The target is the ascorbate-specific PTS system EIIA component from Helcococcus.

Target sequence: MKKSMIEIDVEVKDKREAVERAGKILYENGYVEKEYIPAMIKTLEEFGPYIVITKGVALPHARPEEGALKSGICVVRLKESIKFGNLDNDPVEILIGLSSLGNDEHLRNIQIVLSILENEQNMSILKFGSVEEIYNIFERLTIKSQEV

Starting binder sequence: DDERSRERRERTFRRLRRLFDELIEEFRDEAKDDDDDADDLDLFYIFLKFYLKFRRKVKDDNDDDDDDEEVREIMREFRLKLYEMIREIIENR

Here is the predicted structure of the unmutated complex.
């Protein structure tokens, strides 16, 4: 993961623009093709409630075959939280965007993100930490991607 | 005092284990019934659905104390069980 994959104080108008920002980060860093962005939007529209995976956090992604080039994780922290339509977990402040090269890797990446969100210290860093502090959370986890 | 506190934690853990087992059976039934136009993306959303269901129930029983080591361990175990079950489904497709 590169520090360029983390953006904080991001301003967006709505959930579509938030997901597009996450997809743009993946695209600009060479992790996905351009068509992955509209694929993420289609997934958001089709499976909206489940894309918000805990209070304040969304996990936008698309299928590996819809334009993924590398396995990657990006983080977007919004300046102002927005509604995604999940009554239990709205409003969303943090988006964690995923790309993965296959279904097994995609499942593994989802599990890794969930394990991060189960830790209150990591959640505090995601909400209030610097780019460097956020980067350190993911750096520790991405260096051993072969084991669960 | 410590004995009464230990008994309360044991009752909470047994309740969480029952919820764990119930949700795993529901997941197994729902994951088998996804052959009606379902694909691998639906399996990922079924995974997230059940993970969120268990996490909410755990949170309701523990007054939002996510720092409890036993709570973290049972959450990890549930997540890994779901992960294992979906991997088997994908490998057997």
């Amino acid at each position: 993961m590169k520090k360029s994959m983390i953006e904080i104080d991001v301003e967006v108008k709505d959930k579509r623009e938030a997901v597009e920002r996450a997809g743009k980060i993946l695209y600009e860093n060479g992790y996905v093709e351009k068509e992955y962005i509209p694929a993420m939007i289609k997934t958001l529209e089709e499976f909206g409630p489940y894309i918000v995976i805990t209070k304040g956090v969304a996990l936008p992604h698309a299928r590996p075959e819809e334009g993924a080039l590398k396995s990657g994780i990006c983080v977007v922290r919004l300046k102002e939280s927005i509604k995604f339509g999940n009554l239990d977990n709205d409003p969303v402040e943090i988006l964690i965007g995923l790309s993965s090269l296959g279904n097994d890797e995609h499942l593994r990446n989802i599990q890794i993100v969930l394990s991060i969100l189960e830790n209150e210290q990591n959640m505090s860093i995601l909400k209030f930490g610097s780019v460097e502090e956020i980067y350190n959370i993911f750096e520790r986890l991405t260096i051993k991607s072969q084991e669960v | 005092d410590d004995e009464r506190s230990r008994e309360r934690r044991e009752r909470t853990f047994r309740r969480l284990r029952r919820l764990f087992d119930e949700l795993i059976e529901e997941f197994r039934d729902e994951a088998k019934d996804d052959d009606d136009d379902a694909d691998d993306l639906d399996l990922f959303y079924i995974f997230l659905k059940f993970y969120l269901k268990f996490r909410r129930k755990v949170k309701d029983d523990n007054d939002d104390d996510d720092d409890d080591e036993e709570v973290r361990e049972i959450m990890r175990e549930f997540r890994l069980k779901l992960y294992e079950m979906i991997r088997e489904i994908i490998e057997n497709r």

Every structure described here is predicted, and each verdict on binding is computed from those structures, not measured.

## Design 1: position 44

Histidine in place of Phe44, in the binder's second helix, is predicted to be neutral. The phenylalanine lies against Asn103, His106, Leu107 and Ile110 on a target helix, whereas histidine reaches only His106 and Ile110. A smaller, more polar ring seems adequate here, but it brings no advantage, and the starting sequence remains the working design.

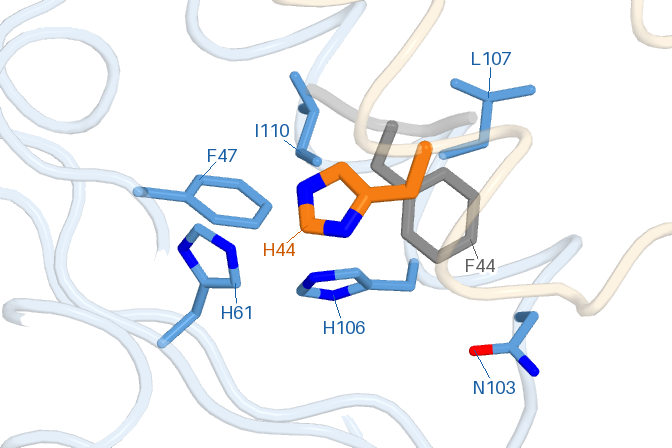
Histidine (orange) in place of binder Phe44 (gray), with target residues in blue, including Asn103, His106, Leu107 and Ile110. Each close-up shows one of several predicted models, with close polar atoms joined by dashes; the text goes by what most predictions agree on, which may be fewer bonds.

## Design 2: position 83

With phenylalanine in place of Tyr83, in the binder's third helix, predicted affinity is essentially unchanged. The ring keeps its contacts with target Leu107 and Gln111 and adds Ile110 and Leu114. The hydroxyl thus appears dispensable, though the wider hydrophobic contact yields no evident benefit. Tyr83 stays.

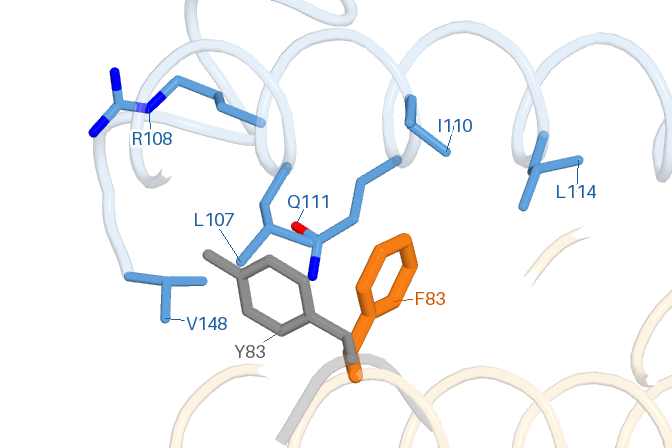
Phenylalanine in place of binder Tyr83, near target Leu107, Ile110, Gln111 and Leu114.

## Design 3: position 52

Glutamate in place of Leu52, in the binder's second helix, is predicted to strengthen binding. Leucine touches only target Ile53. Glutamate preserves that contact and adds a hydrogen bond to target Asn89, suggesting that these loops suit a side chain with a nonpolar stem and a polar tip. The gain comes despite like charges being brought together: Glu52 sits near target Asp88, and binder Asp67 now approaches target Glu120. Glu52 enters the working design.

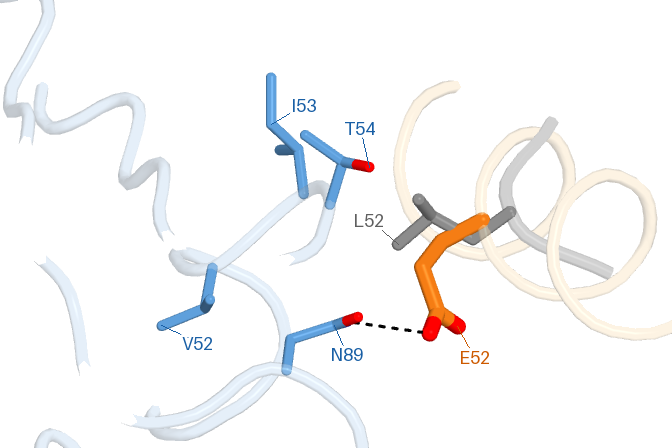
Glutamate in place of binder Leu52, beside target Ile53, Thr54 and Asn89.

## Design 4: position 48

Alanine in place of binder Leu48 gives a design that is less likely to bind, by the model. The leucine, in the second helix, nestles among target Ile53, Leu59 and Leu114, bridging loop and helix. The alanine variant cannot be placed on the target with confidence, so its contacts are unknown, but a methyl group is probably too small to fill this hydrophobic site. Leu48 is retained.

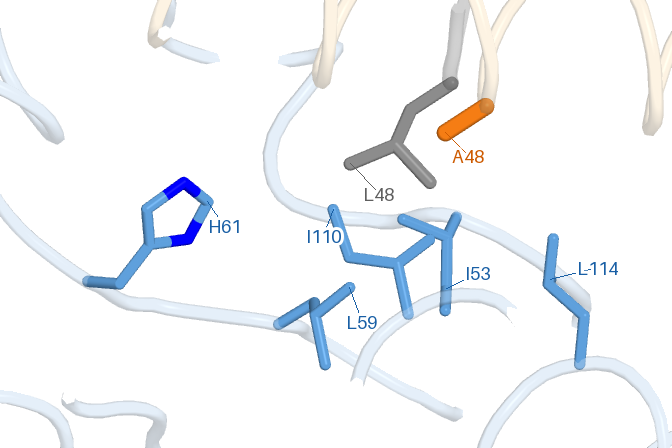
Alanine in place of binder Leu48, with target Ile53, Leu59 and Leu114.

## Design 5: positions 42 and 49

Glutamine in place of Asp42 and arginine in place of Lys49, both in the binder's second helix, are together predicted to be beneficial. Glutamine keeps the aspartate's contact with target Phe47 while removing a negative charge close to target Glu46. Arginine rests against target Tyr50, as lysine does.

Elsewhere, binder Leu48 reaches target Ile110, and binder Glu52 shifts its hydrogen bond from target Asn89 to Thr54. Binder Asp67 no longer sits near target Glu120, while binder Arg56 loses its salt bridge to target Asp88. Relief of repulsion is a plausible explanation, but neither mutation can be credited alone. Both are carried forward.

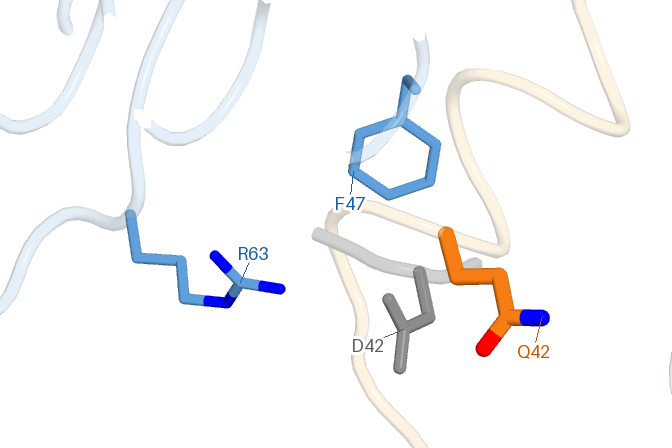
Glutamine in place of binder Asp42, with target Phe47 and Arg63.

## Design 6: position 45

Isoleucine in place of Tyr45, in the binder's second helix, leaves predicted affinity about where it was. Tyrosine touches target Thr43, Phe47, Ile51 and His61, and hydrogen-bonds to His61 and the backbone of Leu59. Isoleucine contacts only target Phe47 and Tyr50, while binder Arg56 regains its salt bridge to target Asp88. The tyrosine's polar contacts appear replaceable, but without a gain the working design keeps Tyr45.

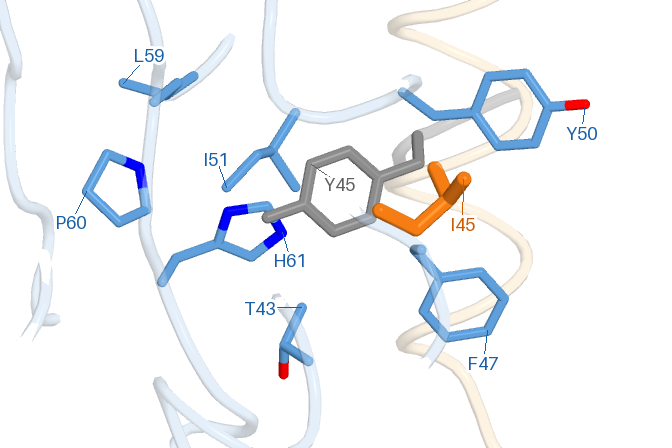
Isoleucine in place of binder Tyr45, among target Thr43, Phe47, Tyr50, Ile51 and His61.

## Design 7: position 52

Leucine in place of binder Glu52, restoring the starting residue, is predicted to weaken binding. Leucine touches target Ile53 and Thr54 but cannot reproduce the glutamate's hydrogen bond to Thr54. Farther off, binder Arg79 lets go of target Gln111, and binder Arg87 loses its salt bridge to target Asp104. The result agrees with design 3 in favoring a polar tip, and Glu52 stays.

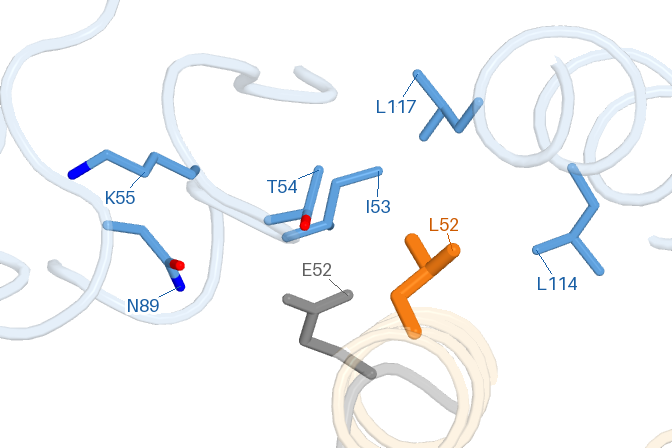
Leucine in place of binder Glu52, with target Ile53, Thr54 and Asn89.

## Design 8: positions 44 and 45

With leucine in place of Phe44 and isoleucine in place of Tyr45 in the binder, predicted affinity is lower. Leu44 keeps target His106, Leu107 and Ile110 but misses Asn103. Ile45 lies against target Leu59 and His61, without the tyrosine's hydrogen bonds. The binder shifts, and its Leu41 leaves target Thr43, Phe47 and Arg63. Since Ile45 alone is neutral in design 6, suspicion falls on Leu44 or on the combination. Neither mutation is adopted.

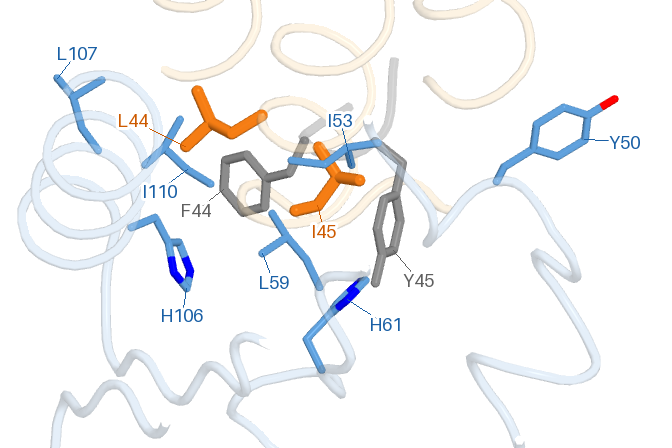
Leucine in place of binder Phe44 and isoleucine in place of Tyr45, near target Leu59, His61, His106, Leu107 and Ile110.

## Design 9: position 79

Methionine in place of Arg79, in the binder's third helix, is predicted to be deleterious. Arginine lies along target Gln111 and Leu114, hydrogen-bonds to Gln111 and forms a salt bridge with Glu118. Methionine merely touches Gln111, and binder Tyr51 also loses its packing against target Glu118. Length alone seems insufficient here, probably because the charged guanidinium group is what engages the polar residues of this helix. Arg79 is kept.

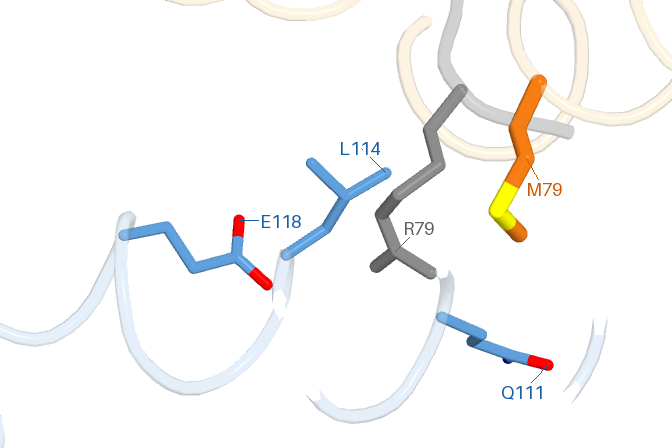
Methionine in place of binder Arg79, facing target Gln111, Leu114 and Glu118.

## Design 10: position 45

Phenylalanine in place of binder Tyr45 makes the design about as likely to bind, by the model. The ring still meets target Thr43, Phe47, Ile51 and His61 and adds Tyr50, but the hydrogen bonds to His61 and the Leu59 backbone disappear. As with isoleucine, their loss has no evident cost, suggesting that hydrophobic contact is what this position chiefly supplies. The working design is unchanged.

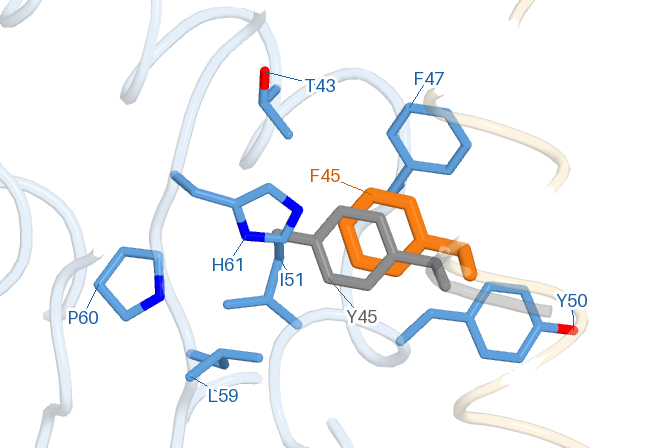
Phenylalanine in place of binder Tyr45, among target Thr43, Phe47, Tyr50, Ile51 and His61.

## Design 11: position 55

For phenylalanine in place of Arg55, in the binder's second helix, predicted affinity is higher. Arginine offers a hydrogen bond to target Thr54, whereas the ring settles against target Leu117 and Glu118. Covering the leucine and the glutamate's nonpolar stem may be worth more than that bond. Nearby, binder Arg56 trades a hydrogen bond to target Asn89 for a salt bridge to Asp88, and binder Glu52 loses its hydrogen bond to target Thr54. Phe55 joins the working design.

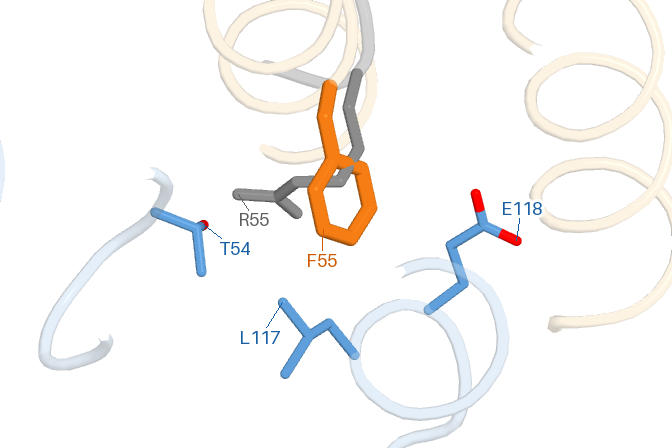
Phenylalanine in place of binder Arg55, with target Thr54, Leu117 and Glu118.

## Design 12: position 45

Isoleucine in place of binder Tyr45, now alongside Phe55, is predicted to be beneficial. Isoleucine retains target Phe47 and Tyr50 but gives up Thr43, Ile51 and His61, including the hydrogen bond to His61. This reduced footprint does not explain the gain. The same mutation is neutral in design 6, so its value appears to depend on the rest of the binder. Ile45 is carried forward.

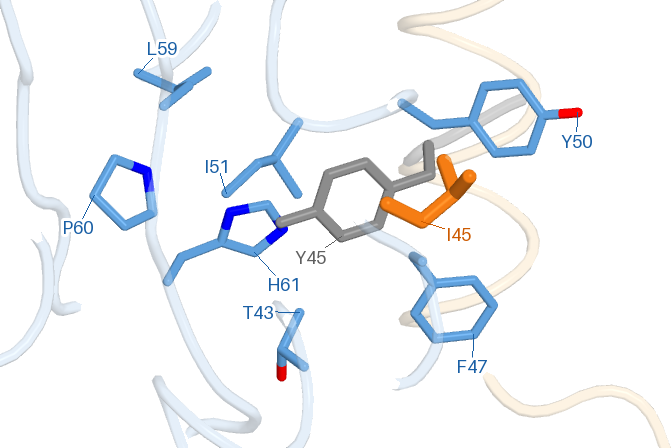
Isoleucine in place of binder Tyr45, with target Phe47, Tyr50 and His61.

## Design 13: positions 44 and 61

Leucine in place of Phe44 and valine in place of Asp61, both in the binder's second helix, are predicted to weaken binding greatly. Leu44 keeps target His106 and picks up Ile110, but loses Asn103 and Leu107. Position 61 has no persistent contact with the target as either residue. The binder moves, breaking the salt bridge from its Asp39 to target Arg63 and drawing its Leu41 away from target Phe47 and Arg63. Leu44 is the likelier cause, although this pairing cannot exclude an indirect effect of Val61. Both are set aside.

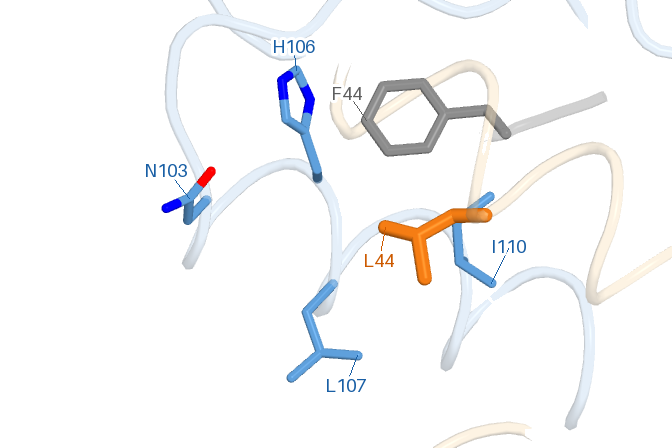
Leucine in place of binder Phe44, against target Asn103, His106, Leu107 and Ile110.

## Design 14: positions 47 and 80

Tryptophan in place of Phe47, in the binder's second helix, and glutamine in place of Leu80, in its third, make the design less likely to bind, by the model. The phenylalanine covers target Ile110 and Leu114; the larger ring keeps Ile110 but trades Leu114 for Leu107 and Gln111. Either residue at position 80 only grazes target Gln111. Binder Arg79 loses a backbone hydrogen bond to Gln111, and binder Arg72 leaves target Glu118 and Asn119. Tryptophan may be too bulky, or glutamine may disturb the binder's own packing, and the two effects cannot be separated. Neither mutation is kept.

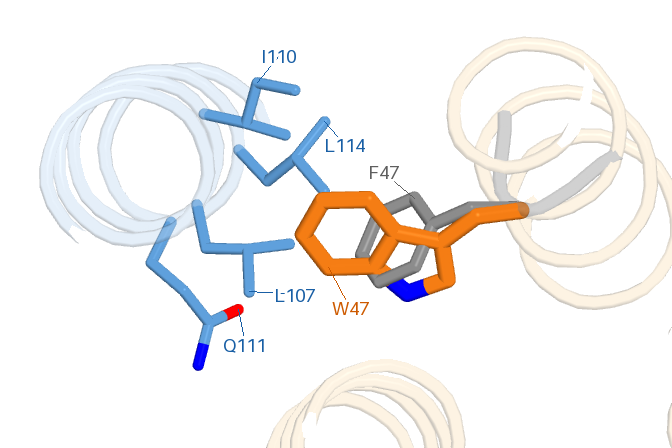
Tryptophan in place of binder Phe47, with target Leu107, Ile110, Gln111 and Leu114.

## Design 15: position 52

Leucine in place of binder Glu52, this time with Ile45 and Phe55 present, is predicted to be deleterious. Leucine spreads across target Ile53, Thr54, Leu114 and Leu117 and removes the like charge near Asp88, but forfeits the hydrogen bond to Asn89. The binder also changes position, and its Asp39 and Leu41 lose target Arg63. Glutamate may help hold an orientation that extra hydrophobic contact does not, and it stays.

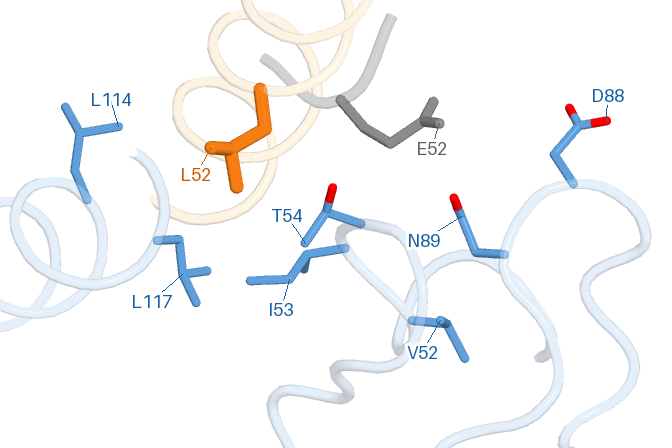
Leucine in place of binder Glu52, near target Ile53, Thr54, Asn89, Leu114 and Leu117.

## Design 16: position 44

With leucine in place of binder Phe44 as the sole mutation, predicted affinity is far lower. Contacts with target Asn103, His106 and Leu107 give way to one with Ile110 alone. As the binder shifts, its Leu48 loses target Leu59 and its Ile90 loses target Asn103. Leucine is therefore sufficient for a loss like that of design 13. Given that histidine is tolerated in design 1, a flat aromatic ring seems to matter more than hydrophobicity. Phe44 remains.

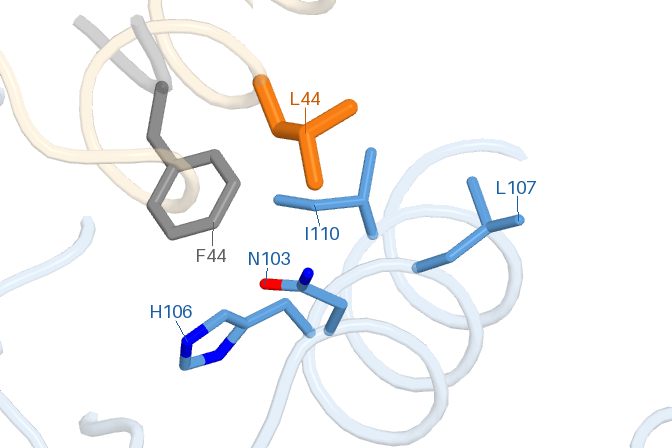
Leucine in place of binder Phe44, with target Asn103, His106, Leu107 and Ile110.

## Design 17: positions 52 and 76

Arginine in place of Glu52 and alanine in place of Arg76, the latter in the binder's third helix, are predicted to be strongly deleterious. Arg52 hydrogen-bonds to target Thr54 but leaves Ile53 and Asn89, and it forms no salt bridge with Asp88 despite the complementary charge. Alanine removes a marginal contact with target Glu118. The binder is displaced, with its Leu41 and Ile45 losing target Phe47 and its Leu48 losing target Leu59. A hydrogen bond from position 52 may not be enough in itself, though Ala76 could share the blame. The working design takes neither mutation.

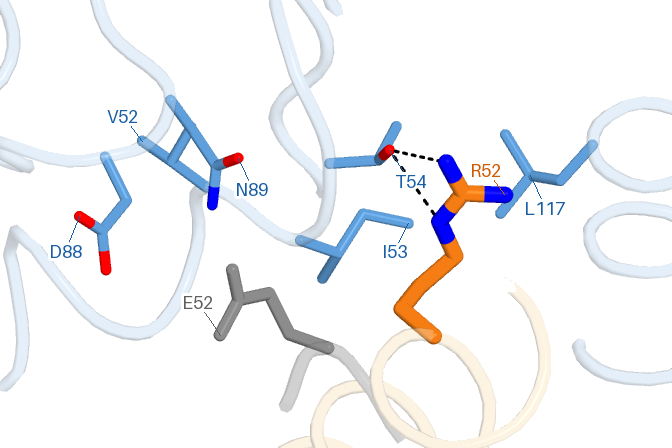
Arginine in place of binder Glu52, beside target Ile53, Thr54, Asp88 and Asn89.

## Design 18: positions 55 and 90

Tyrosine in place of Phe55 and valine in place of Ile90, in the binder's third helix, are predicted to weaken binding. Tyrosine keeps target Glu118 and hydrogen-bonds to the backbone of Leu117, but no longer packs against Leu117 or Thr54. Valine touches target Asn103, as isoleucine does. The comparison with Arg55 likewise suggests that packing outweighs a hydrogen bond at position 55, but the shorter valine may contribute to the loss. Phe55 and Ile90 stay.

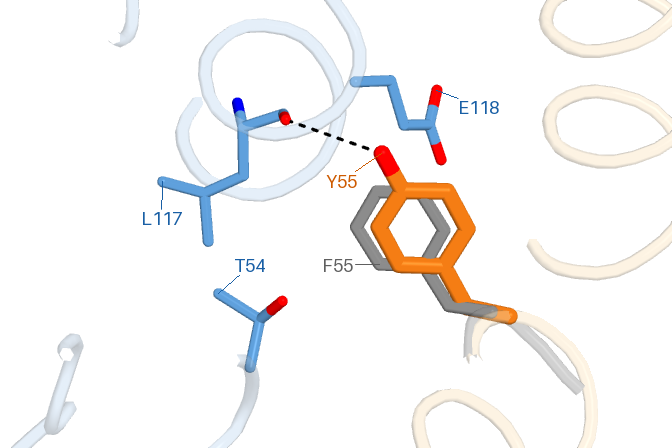
Tyrosine in place of binder Phe55, with target Thr54, Leu117 and Glu118.

## The resulting binder

The best design overall is design 12, which differs from the start by Gln42, Ile45, Arg49, Glu52 and Phe55. Its predicted affinity is far higher, and its interface is modelled with confidence.

Final binder sequence: DDERSRERRERTFRRLRRLFDELIEEFRDEAKDDDDDADDLQLFIIFLRFYEKFFRKVKDDNDDDDDDEEVREIMREFRLKLYEMIREIIENR

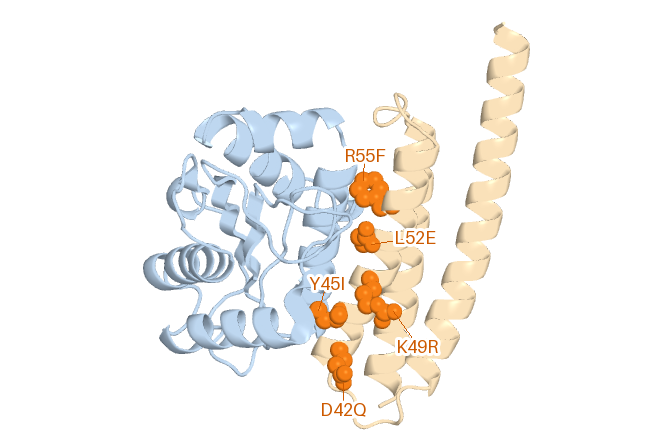
The final complex, with the target pale blue, the binder pale orange and the side chains that differ from the start as orange spheres.

## What the target favors

The predictions favor a row of hydrophobic side chains along the binder's second helix. Position 44 calls for an aromatic ring against target Asn103, His106 and Leu107, and position 48 for a side chain of leucine's bulk against target Ile53 and Leu59. Phenylalanine suits position 55, over target Leu117 and Glu118. Position 45, facing target Phe47 and Tyr50, accepts several hydrophobic residues, with isoleucine preferred once Phe55 is present.

Polar contacts complete the modelled interface. Glutamate is favored at binder position 52, by target Ile53 and Asn89, and arginine at 79, spanning target Gln111 and Glu118. Glutamine at 42 and arginine at 49 are supported only as a pair.

The predictions argue against leucine at 44 or 52, alanine at 48 and methionine at 79. Tryptophan at 47, arginine at 52 and tyrosine at 55 are also disfavored, with less certainty because each comes with a second mutation. Additional contacts do not by themselves raise predicted affinity, and mutations that shift the binder from its modelled position consistently accompany a loss.